Biochemist: The target is a CheY-like response regulator receiver domain from Alphaproteobacteria: MKVLLVEDDEYKQTKVEAALRSVASELDLVVAKTVRDAVGCMQGDGYDHIVLDIALPSHGQVPGGGAGLPMPAGGIEVLLEISYQSRHDPVTILTQYPEIEYDGKLVDLTRARRFLQKNIQATIIDVIHFEMDNELWKHQLKKAISGRG

The starting design is a 63-residue minibinder: MELSREEKIKKLKILLQMMKRFLEYFLESVEESEKNGEEIDPADIPFFRARARYLFEKLEEVQ

Modelled complex:
Amino acid sequence: MKVLLVEDDEYKQTKVEAALRSVASELDLVVAKTVRDAVGCMQGDGYDHIVLDIALPSHGQVPGGGAGLPMPAGGIEVLLEISYQSRHDPVTILTQYPEIEYDGKLVDLTRARRFLQKNIQATIIDVIHFEMDNELWKHQLKKAISGRG
Amino acid sequence: MELSREEKIKKLKILLQMMKRFLEYFLESVEESEKNGEEIDPADIPFFRARARYLFEKLEEVQ
Repeated sequence: MKVLLVEDDEYKQTKVEAALRSVASELDLVVAKTVRDAVGCMQGDGYDHIVLDIALPSHGQVPGGGAGLPMPAGGIEVLLEISYQSRHDPVTILTQYPEIEYDGKLVDLTRARRFLQKNIQATIIDVIHFEMDNELWKHQLKKAISGRG
Repeated sequence: MELSREEKIKKLKILLQMMKRFLEYFLESVEESEKNGEEIDPADIPFFRARARYLFEKLEEVQ
């Protein structure tokens, strides 16, 4: 199973990788930490699944900078690239924020899948809230990956 | 196979949306630097240049 993980947080990367390996007998995991890296990773053949964080920097942070906020909609650029390329890769969004910002609108995660599917032509399987204090996101991710992409 | 006229228009609209969002992000970065009395972060310029080049190349390919 070939998966693109678009995530800049190494803690989340480690947790997501472990969850994917628990349901995949063989995992070819490609990690992109920025919008630029993700676009580069999408220049070839398709992925069996894309796991995407919306709060994603467009490029690498400068060493010595303070703890800046993630760019609020960097993952939207990745979805737009998927749409531009007319790709059919199944996408599951995994974000630690309770809302997604799109064109100045804040959209609650319970409505985010339908909202994004209406506004961006990409195959969005689920929008999952990553919470460090429970295991629910792991079950939701495993279901999204196993539910056929 | 050639894209239909409708598909070309759709790709152009997506590309223009990406260009608009890129310009808004860059403008916000410049305005924040001005507000704080700081220069633009030097690491940002190469990225903005590369992103602009990518988007213009894609714009030319939609024909």

Where do they meet?

Structural biologist: The binder lays two helices against the target. The first meets a helical face carrying target I76, E77, L80 and Y84. The second runs from the target's loop at S58 and H59, past its R36 and V39, to the same Y84. All structures and changes in binding here are computed, and none is measured. Each variant mutates the template, meaning the best binder so far, and is compared with it.

Biochemist: What happens with K10E+K11R+F47Y?

Structural biologist: It is predicted to be harmless, with no real gain, so the template stays. On the first helix, E10 keeps the hydrogen bond that K10 makes to target Q121, whose amide can partner either charge. R11 still lies against target Y84 but loses the lysine's hydrogen bond to its backbone. On the second helix, Y47 rests on target R36, S58 and H59 just as phenylalanine does.

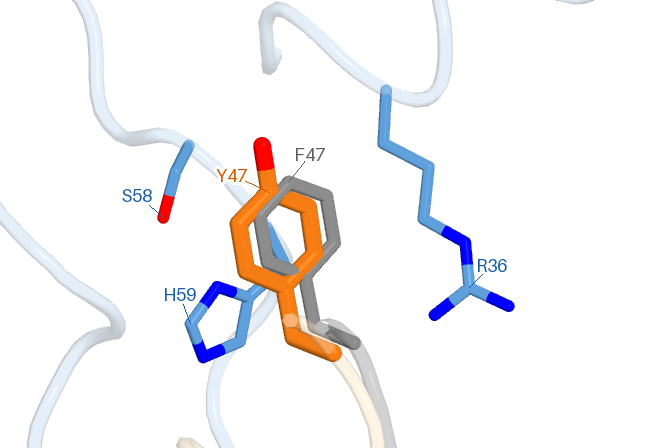
F47Y beside target R36, S58 and H59, with the old side chain in gray, the new one in orange and target residues in blue. In every panel, a dashed line is a polar contact in that particular model; some don't hold up in repeat predictions, and the text doesn't count them.

Biochemist: How about M18R+R51Y?

Structural biologist: That pair is predicted to be harmful, and no reliable bound structure emerges. In the template, M18 on the first helix nestles against target L80 and Y84, while R51 on the second forms a salt bridge with target E77. Arginine would bring a charge into a hydrophobic contact, and tyrosine cannot form the salt bridge. Either could contribute.

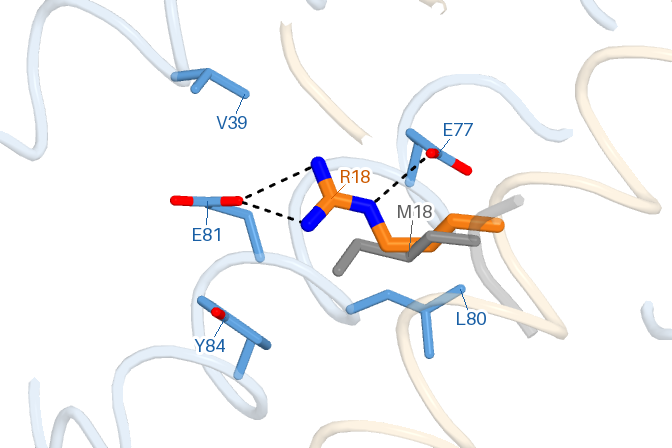
M18R among target V39, E77, L80, E81 and Y84.

Biochemist: And R21P?

Structural biologist: The prediction is harmful, with the binder's placement left uncertain. R21, in the first helix, lies along target I76 and E77, hydrogen-bonds to the backbone of target A73, and forms salt bridges with target E77 and D103. Proline offers neither that reach nor that charge, and it may distort the helix too.

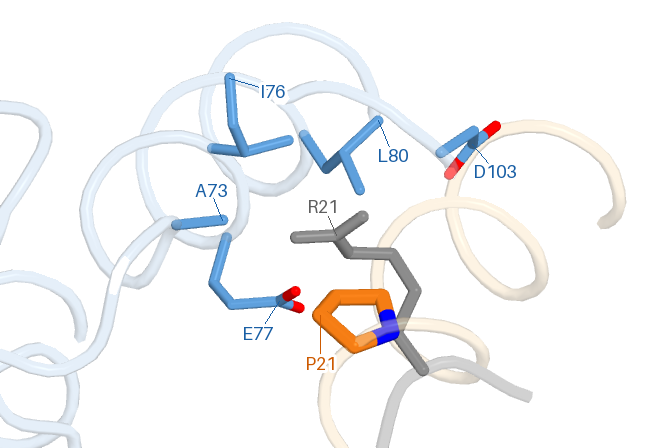
R21P overlaid on the template's pose, near target A73, I76, E77, L80 and D103.

Biochemist: What does K10A do?

Structural biologist: It is predicted to be harmless, and the template is unchanged. Alanine is too short to keep the lysine's packing and hydrogen bond with target Q121, and it finds no other stable partner. That contact apparently contributes little.

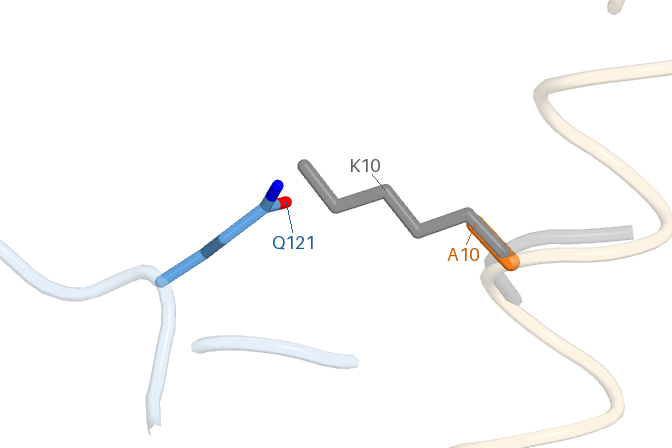
K10A near target Q121.

Biochemist: What about R21F?

Structural biologist: Phenylalanine there is predicted to be harmful, and gives no dependable pose. It suits a helix better than proline and could in principle pack against target I76, but it cannot replace the arginine's hydrogen bond or salt bridges. Taken together, the two substitutions suggest that this acidic patch needs a positive hydrogen-bond donor.

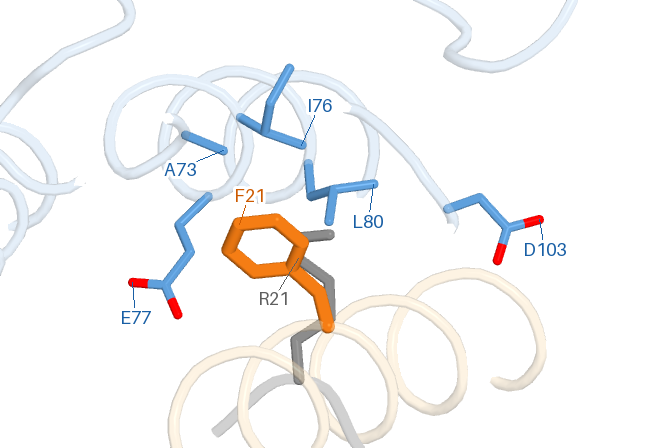
R21F near target A73, I76, E77, L80 and D103.

Biochemist: How does K11N+A43S fare?

Structural biologist: It is predicted to be very harmful, leaving no trustworthy complex to inspect. The template's K11 stretches along target Y84 and bonds to its backbone, whereas A43, on the second helix, only grazes target H59 and V62. I suspect the short, uncharged asparagine, since the earlier arginine preserves length and charge, but the serine may share responsibility.

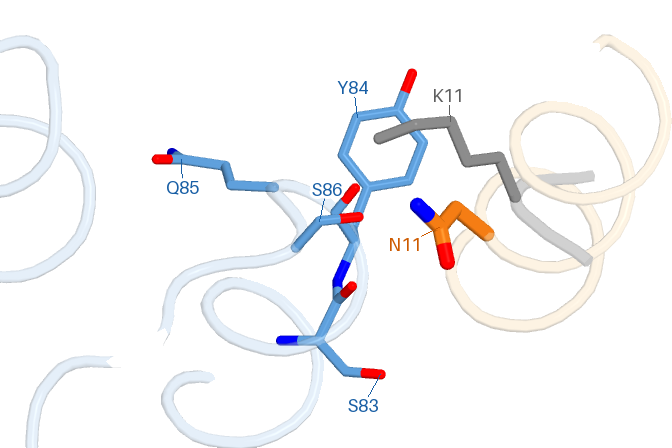
K11N overlaid on the template's pose, beside target S83, Y84, Q85 and S86.

Biochemist: Take R51T+Y54M+V62R, all on the second helix.

Structural biologist: The combination is predicted to be harmless but no better, so it is not kept. T51 gives up the salt bridge to target E77. M54 only brushes target V39, where tyrosine packs against target V39 and E81 and hydrogen-bonds to the latter. R62 has less contact with target Y84 than valine does. Binder K58 gains a salt bridge to target E81, which may offset these losses.

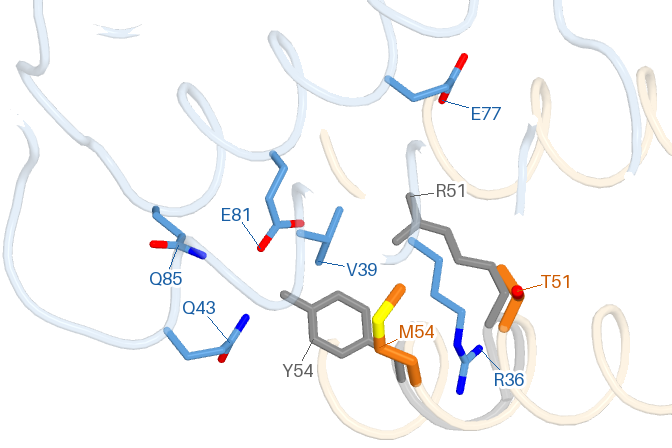
Y54M and R51T with target R36, V39, Q43, E77, E81 and Q85.

Biochemist: And K11L+Y54L?

Structural biologist: Here the prediction is strongly harmful, with no well-defined pose. Leucine lacks both the charged tip that K11 brings to target Y84 and the hydroxyl that Y54 offers target E81. The previous variant manages without Y54, so suspicion again falls on losing a long, basic residue at binder position 11, though neither leucine appears alone.

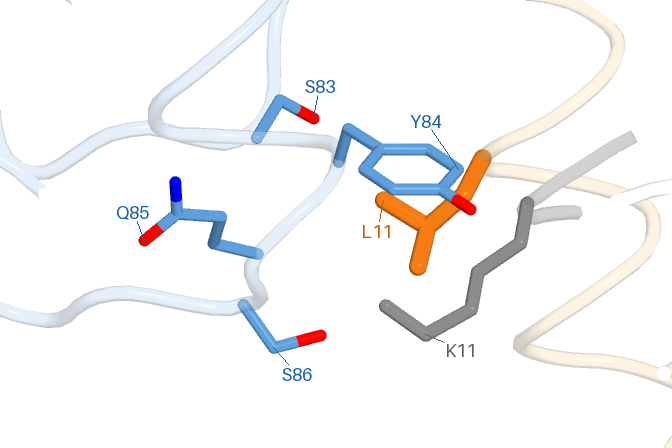
K11L overlaid on the template's pose, beside target S83, Y84, Q85 and S86.

Biochemist: What comes of K58W?

Structural biologist: It is predicted to be harmful, and the binder no longer docks convincingly. K58 lies against target Y84 from the second helix, with a hydrogen bond involving the backbone. A flexible lysine can bend around that ring, while a broad, rigid tryptophan probably fits less easily.

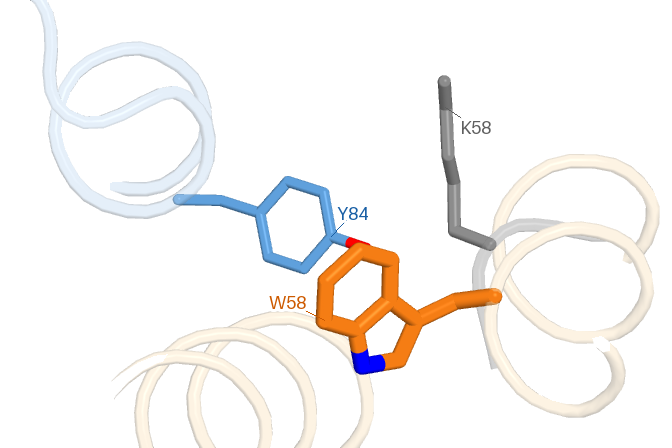
K58W overlaid on the template's pose, next to target Y84.

Biochemist: What about I14R?

Structural biologist: This mutation is predicted to be harmful, with no reliable pose. I14 sits on the first helix against target L80, S83 and Y84. A compact nonpolar side chain suits that largely hydrophobic surface, where a long, charged arginine would likely be costly to bury.

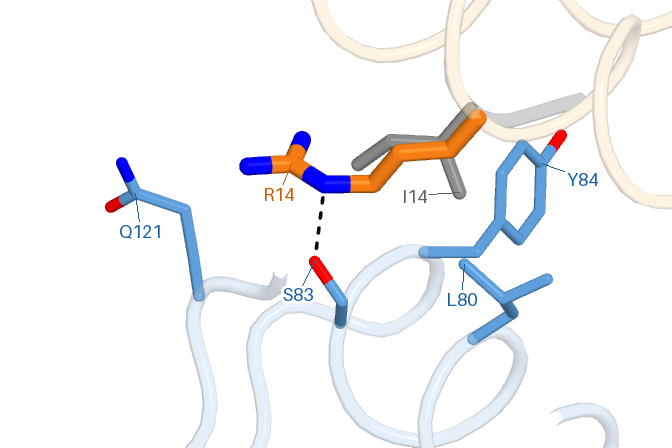
I14R near target L80, S83, Y84 and Q121.

Biochemist: How about P46D+F47Y?

Structural biologist: The pair is predicted to be very helpful and becomes the template. P46, early in the second helix, has no lasting target contact, and D46 just reaches target R36. Y47 keeps the phenylalanine's contacts with target R36, S58 and H59, while binder D44 gains packing against target H59. An acid near an arginine is plausibly favorable, and removing proline may let the helix settle differently. Still, these small contact changes hardly explain so large a gain, and neither mutation is isolated.

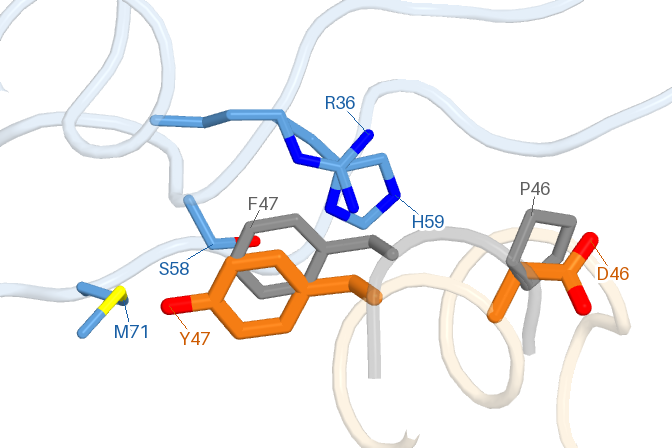
F47Y and P46D with target R36, S58, H59 and M71.

Biochemist: From that template, what does Y47F+F48I+R51M do?

Structural biologist: It is predicted to be harmful and is dropped. F47 keeps the tyrosine's partners and adds target L69, but I48 largely loses the hold that F48 has on that leucine. M51 trades the salt bridge with target E77 for a glancing contact with target R36. Binder F22 gains packing against target V35, M71 and E77, apparently without compensating. An earlier variant tolerates losing R51, so the salt bridge alone may not explain this.

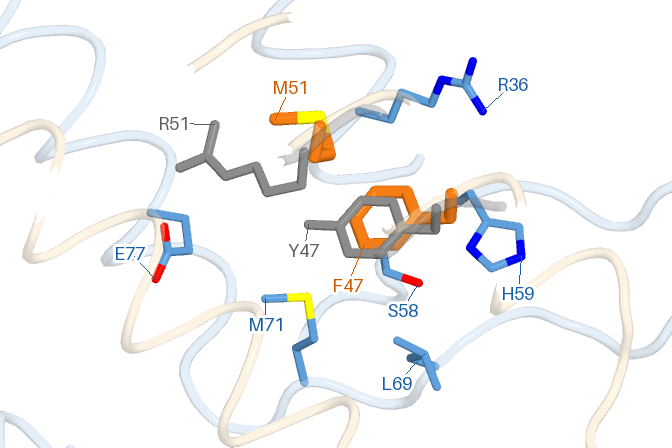
Y47F and R51M with target R36, S58, H59, L69, M71 and E77.

Biochemist: And K13P?

Structural biologist: It is predicted to be very helpful, and it joins the template. Neither lysine nor proline at this first-helix position makes a persistent target contact, and binder K10 even loses its packing on target Q121. The contacts do not explain the gain. Proline might reshape the helix, but that is speculation.

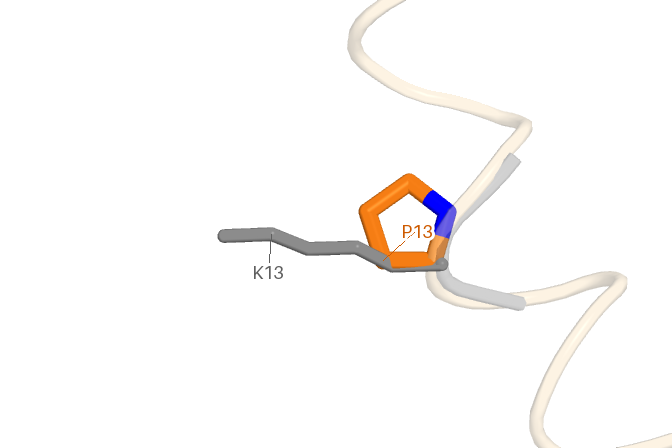
K13P, with no target residue close enough to be drawn.

Biochemist: What does E28R change?

Structural biologist: The charge reversal is predicted to be harmless, with no benefit, so the template stands. Both side chains at this first-helix position stay clear of the target, which probably explains the indifference.

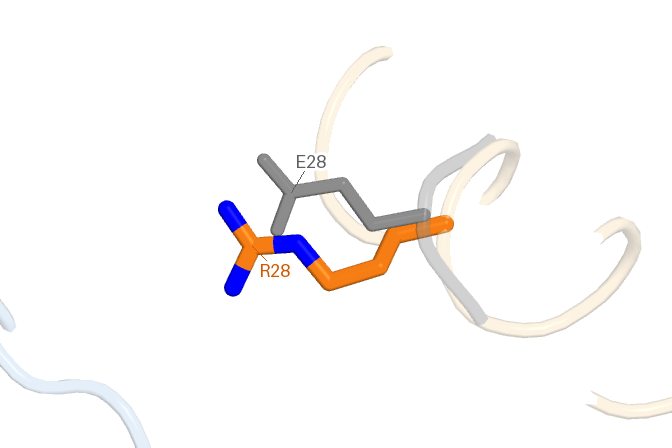
E28R, with no target residue close enough to be drawn.

Biochemist: How does A43G+K58F do?

Structural biologist: That pair is predicted to be very harmful. In the current template, A43 packs against target V62 and makes a backbone hydrogen bond to target H59, and glycine retains only the bond. F58 scarcely meets target Y84, losing the lysine's packing and hydrogen bond. Binder D41 and P42 gain contact with target G65, and binder D46 forms a salt bridge with target R36. However, binder K20 loses its salt bridge to target D103, binder R21 its bond to target A73, and binder F48 its contact with target L69. Given the tryptophan result, I suspect the aromatic at position 58.

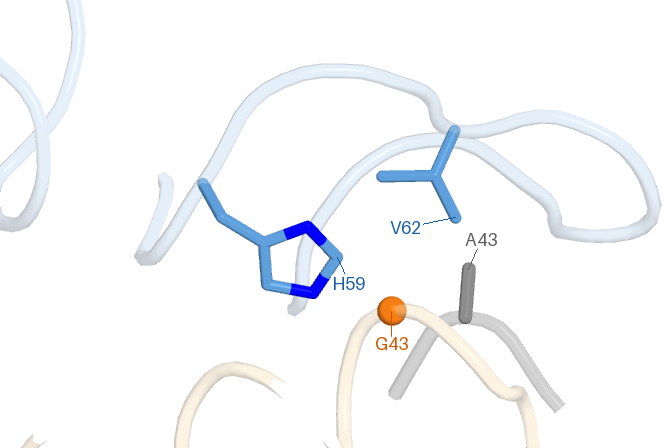
A43G beside target H59 and V62.

Biochemist: What about K10R+E28R+A43G?

Structural biologist: Together they are predicted to be helpful, and all are carried forward. K10 only skims target S86 and Q121, but R10 hydrogen-bonds to target S86 and the backbones of target S83 and Y84, as suits arginine's branched set of donors. R28 still has no steady partner. G43 gives up target V62 and keeps the bond to target H59. Nearby, binder D41 meets target G65, binder D44 bonds to the backbone of target L69, and binder D46 forms a salt bridge with target R36. R10 and a closer fit around the glycine may both contribute. Glycine's presence here also points further toward K58F as the previous variant's problem.

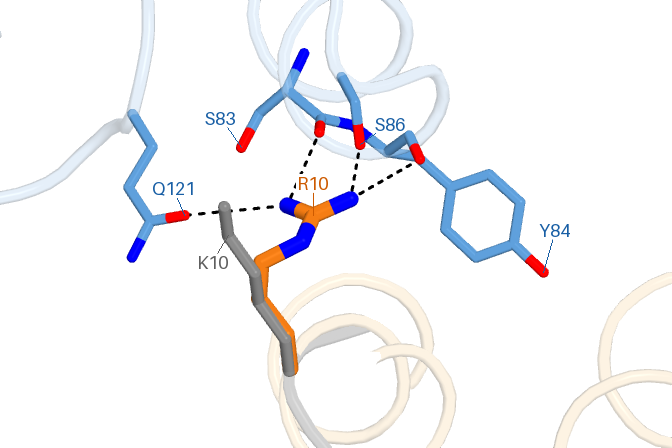
K10R with target S83, Y84, S86 and Q121.

Biochemist: And E61Y?

Structural biologist: The prediction is harmful, so the template stays. E61, late in the second helix, lightly touches target Y84, while tyrosine makes no stable contact. Binder R10 also loses its bond to the backbone of target Y84, binder I14 its packing on target L80, and binder Y54 its bond to target Q43. The larger ring may shift how the helices sit.

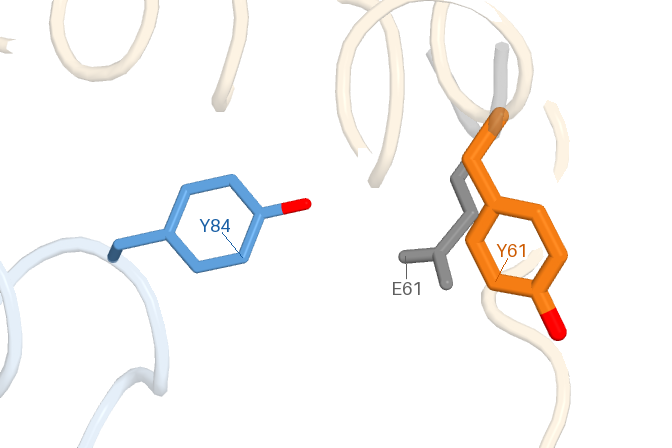
E61Y near target Y84.

Biochemist: Which design comes out best overall?

Structural biologist: The one carrying K10R+K13P+E28R+A43G+P46D+F47Y, which has a confidently modelled interface and is predicted to bind far better than the start: MELSREEKIRKLPILLQMMKRFLEYFLRSVEESEKNGEEIDPGDIDYFRARARYLFEKLEEVQ

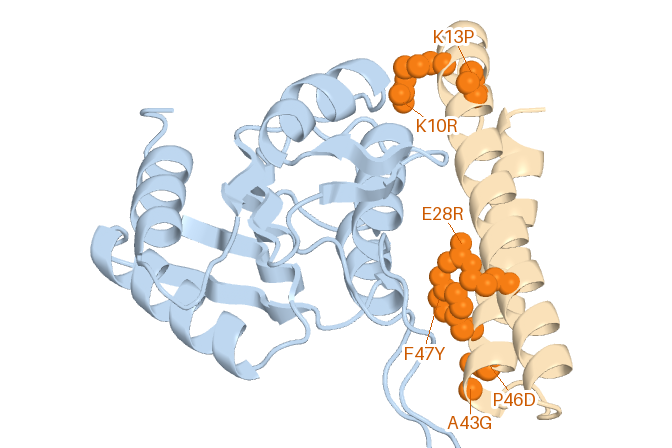
The final complex, with the target in pale blue, the binder in pale orange and side chains that differ from the start as orange spheres.

Biochemist: So what does this target want from a binder?

Structural biologist: The predictions favor nonpolar side chains at binder I14, L15 and M18, covering the patch formed by target L80 and Y84. Around that tyrosine they favor long, basic residues at binder positions 11 and 58, and probably arginine at 10. Binder R21 appears important for the acidic patch at target E77, while binder R51 and Y54 look more negotiable.

Toward target R36, H59 and L69, the favored binder has acids at 44 and 46, aromatics at 47 and 48, and glycine at 43, although these are never assessed singly. Proline at binder position 13 is favored for reasons the contacts leave open.

The predictions argue against arginine at binder position 14 and possibly 18, losing binder R21, shorter uncharged residues at 11, and aromatic rings at 58 or 61.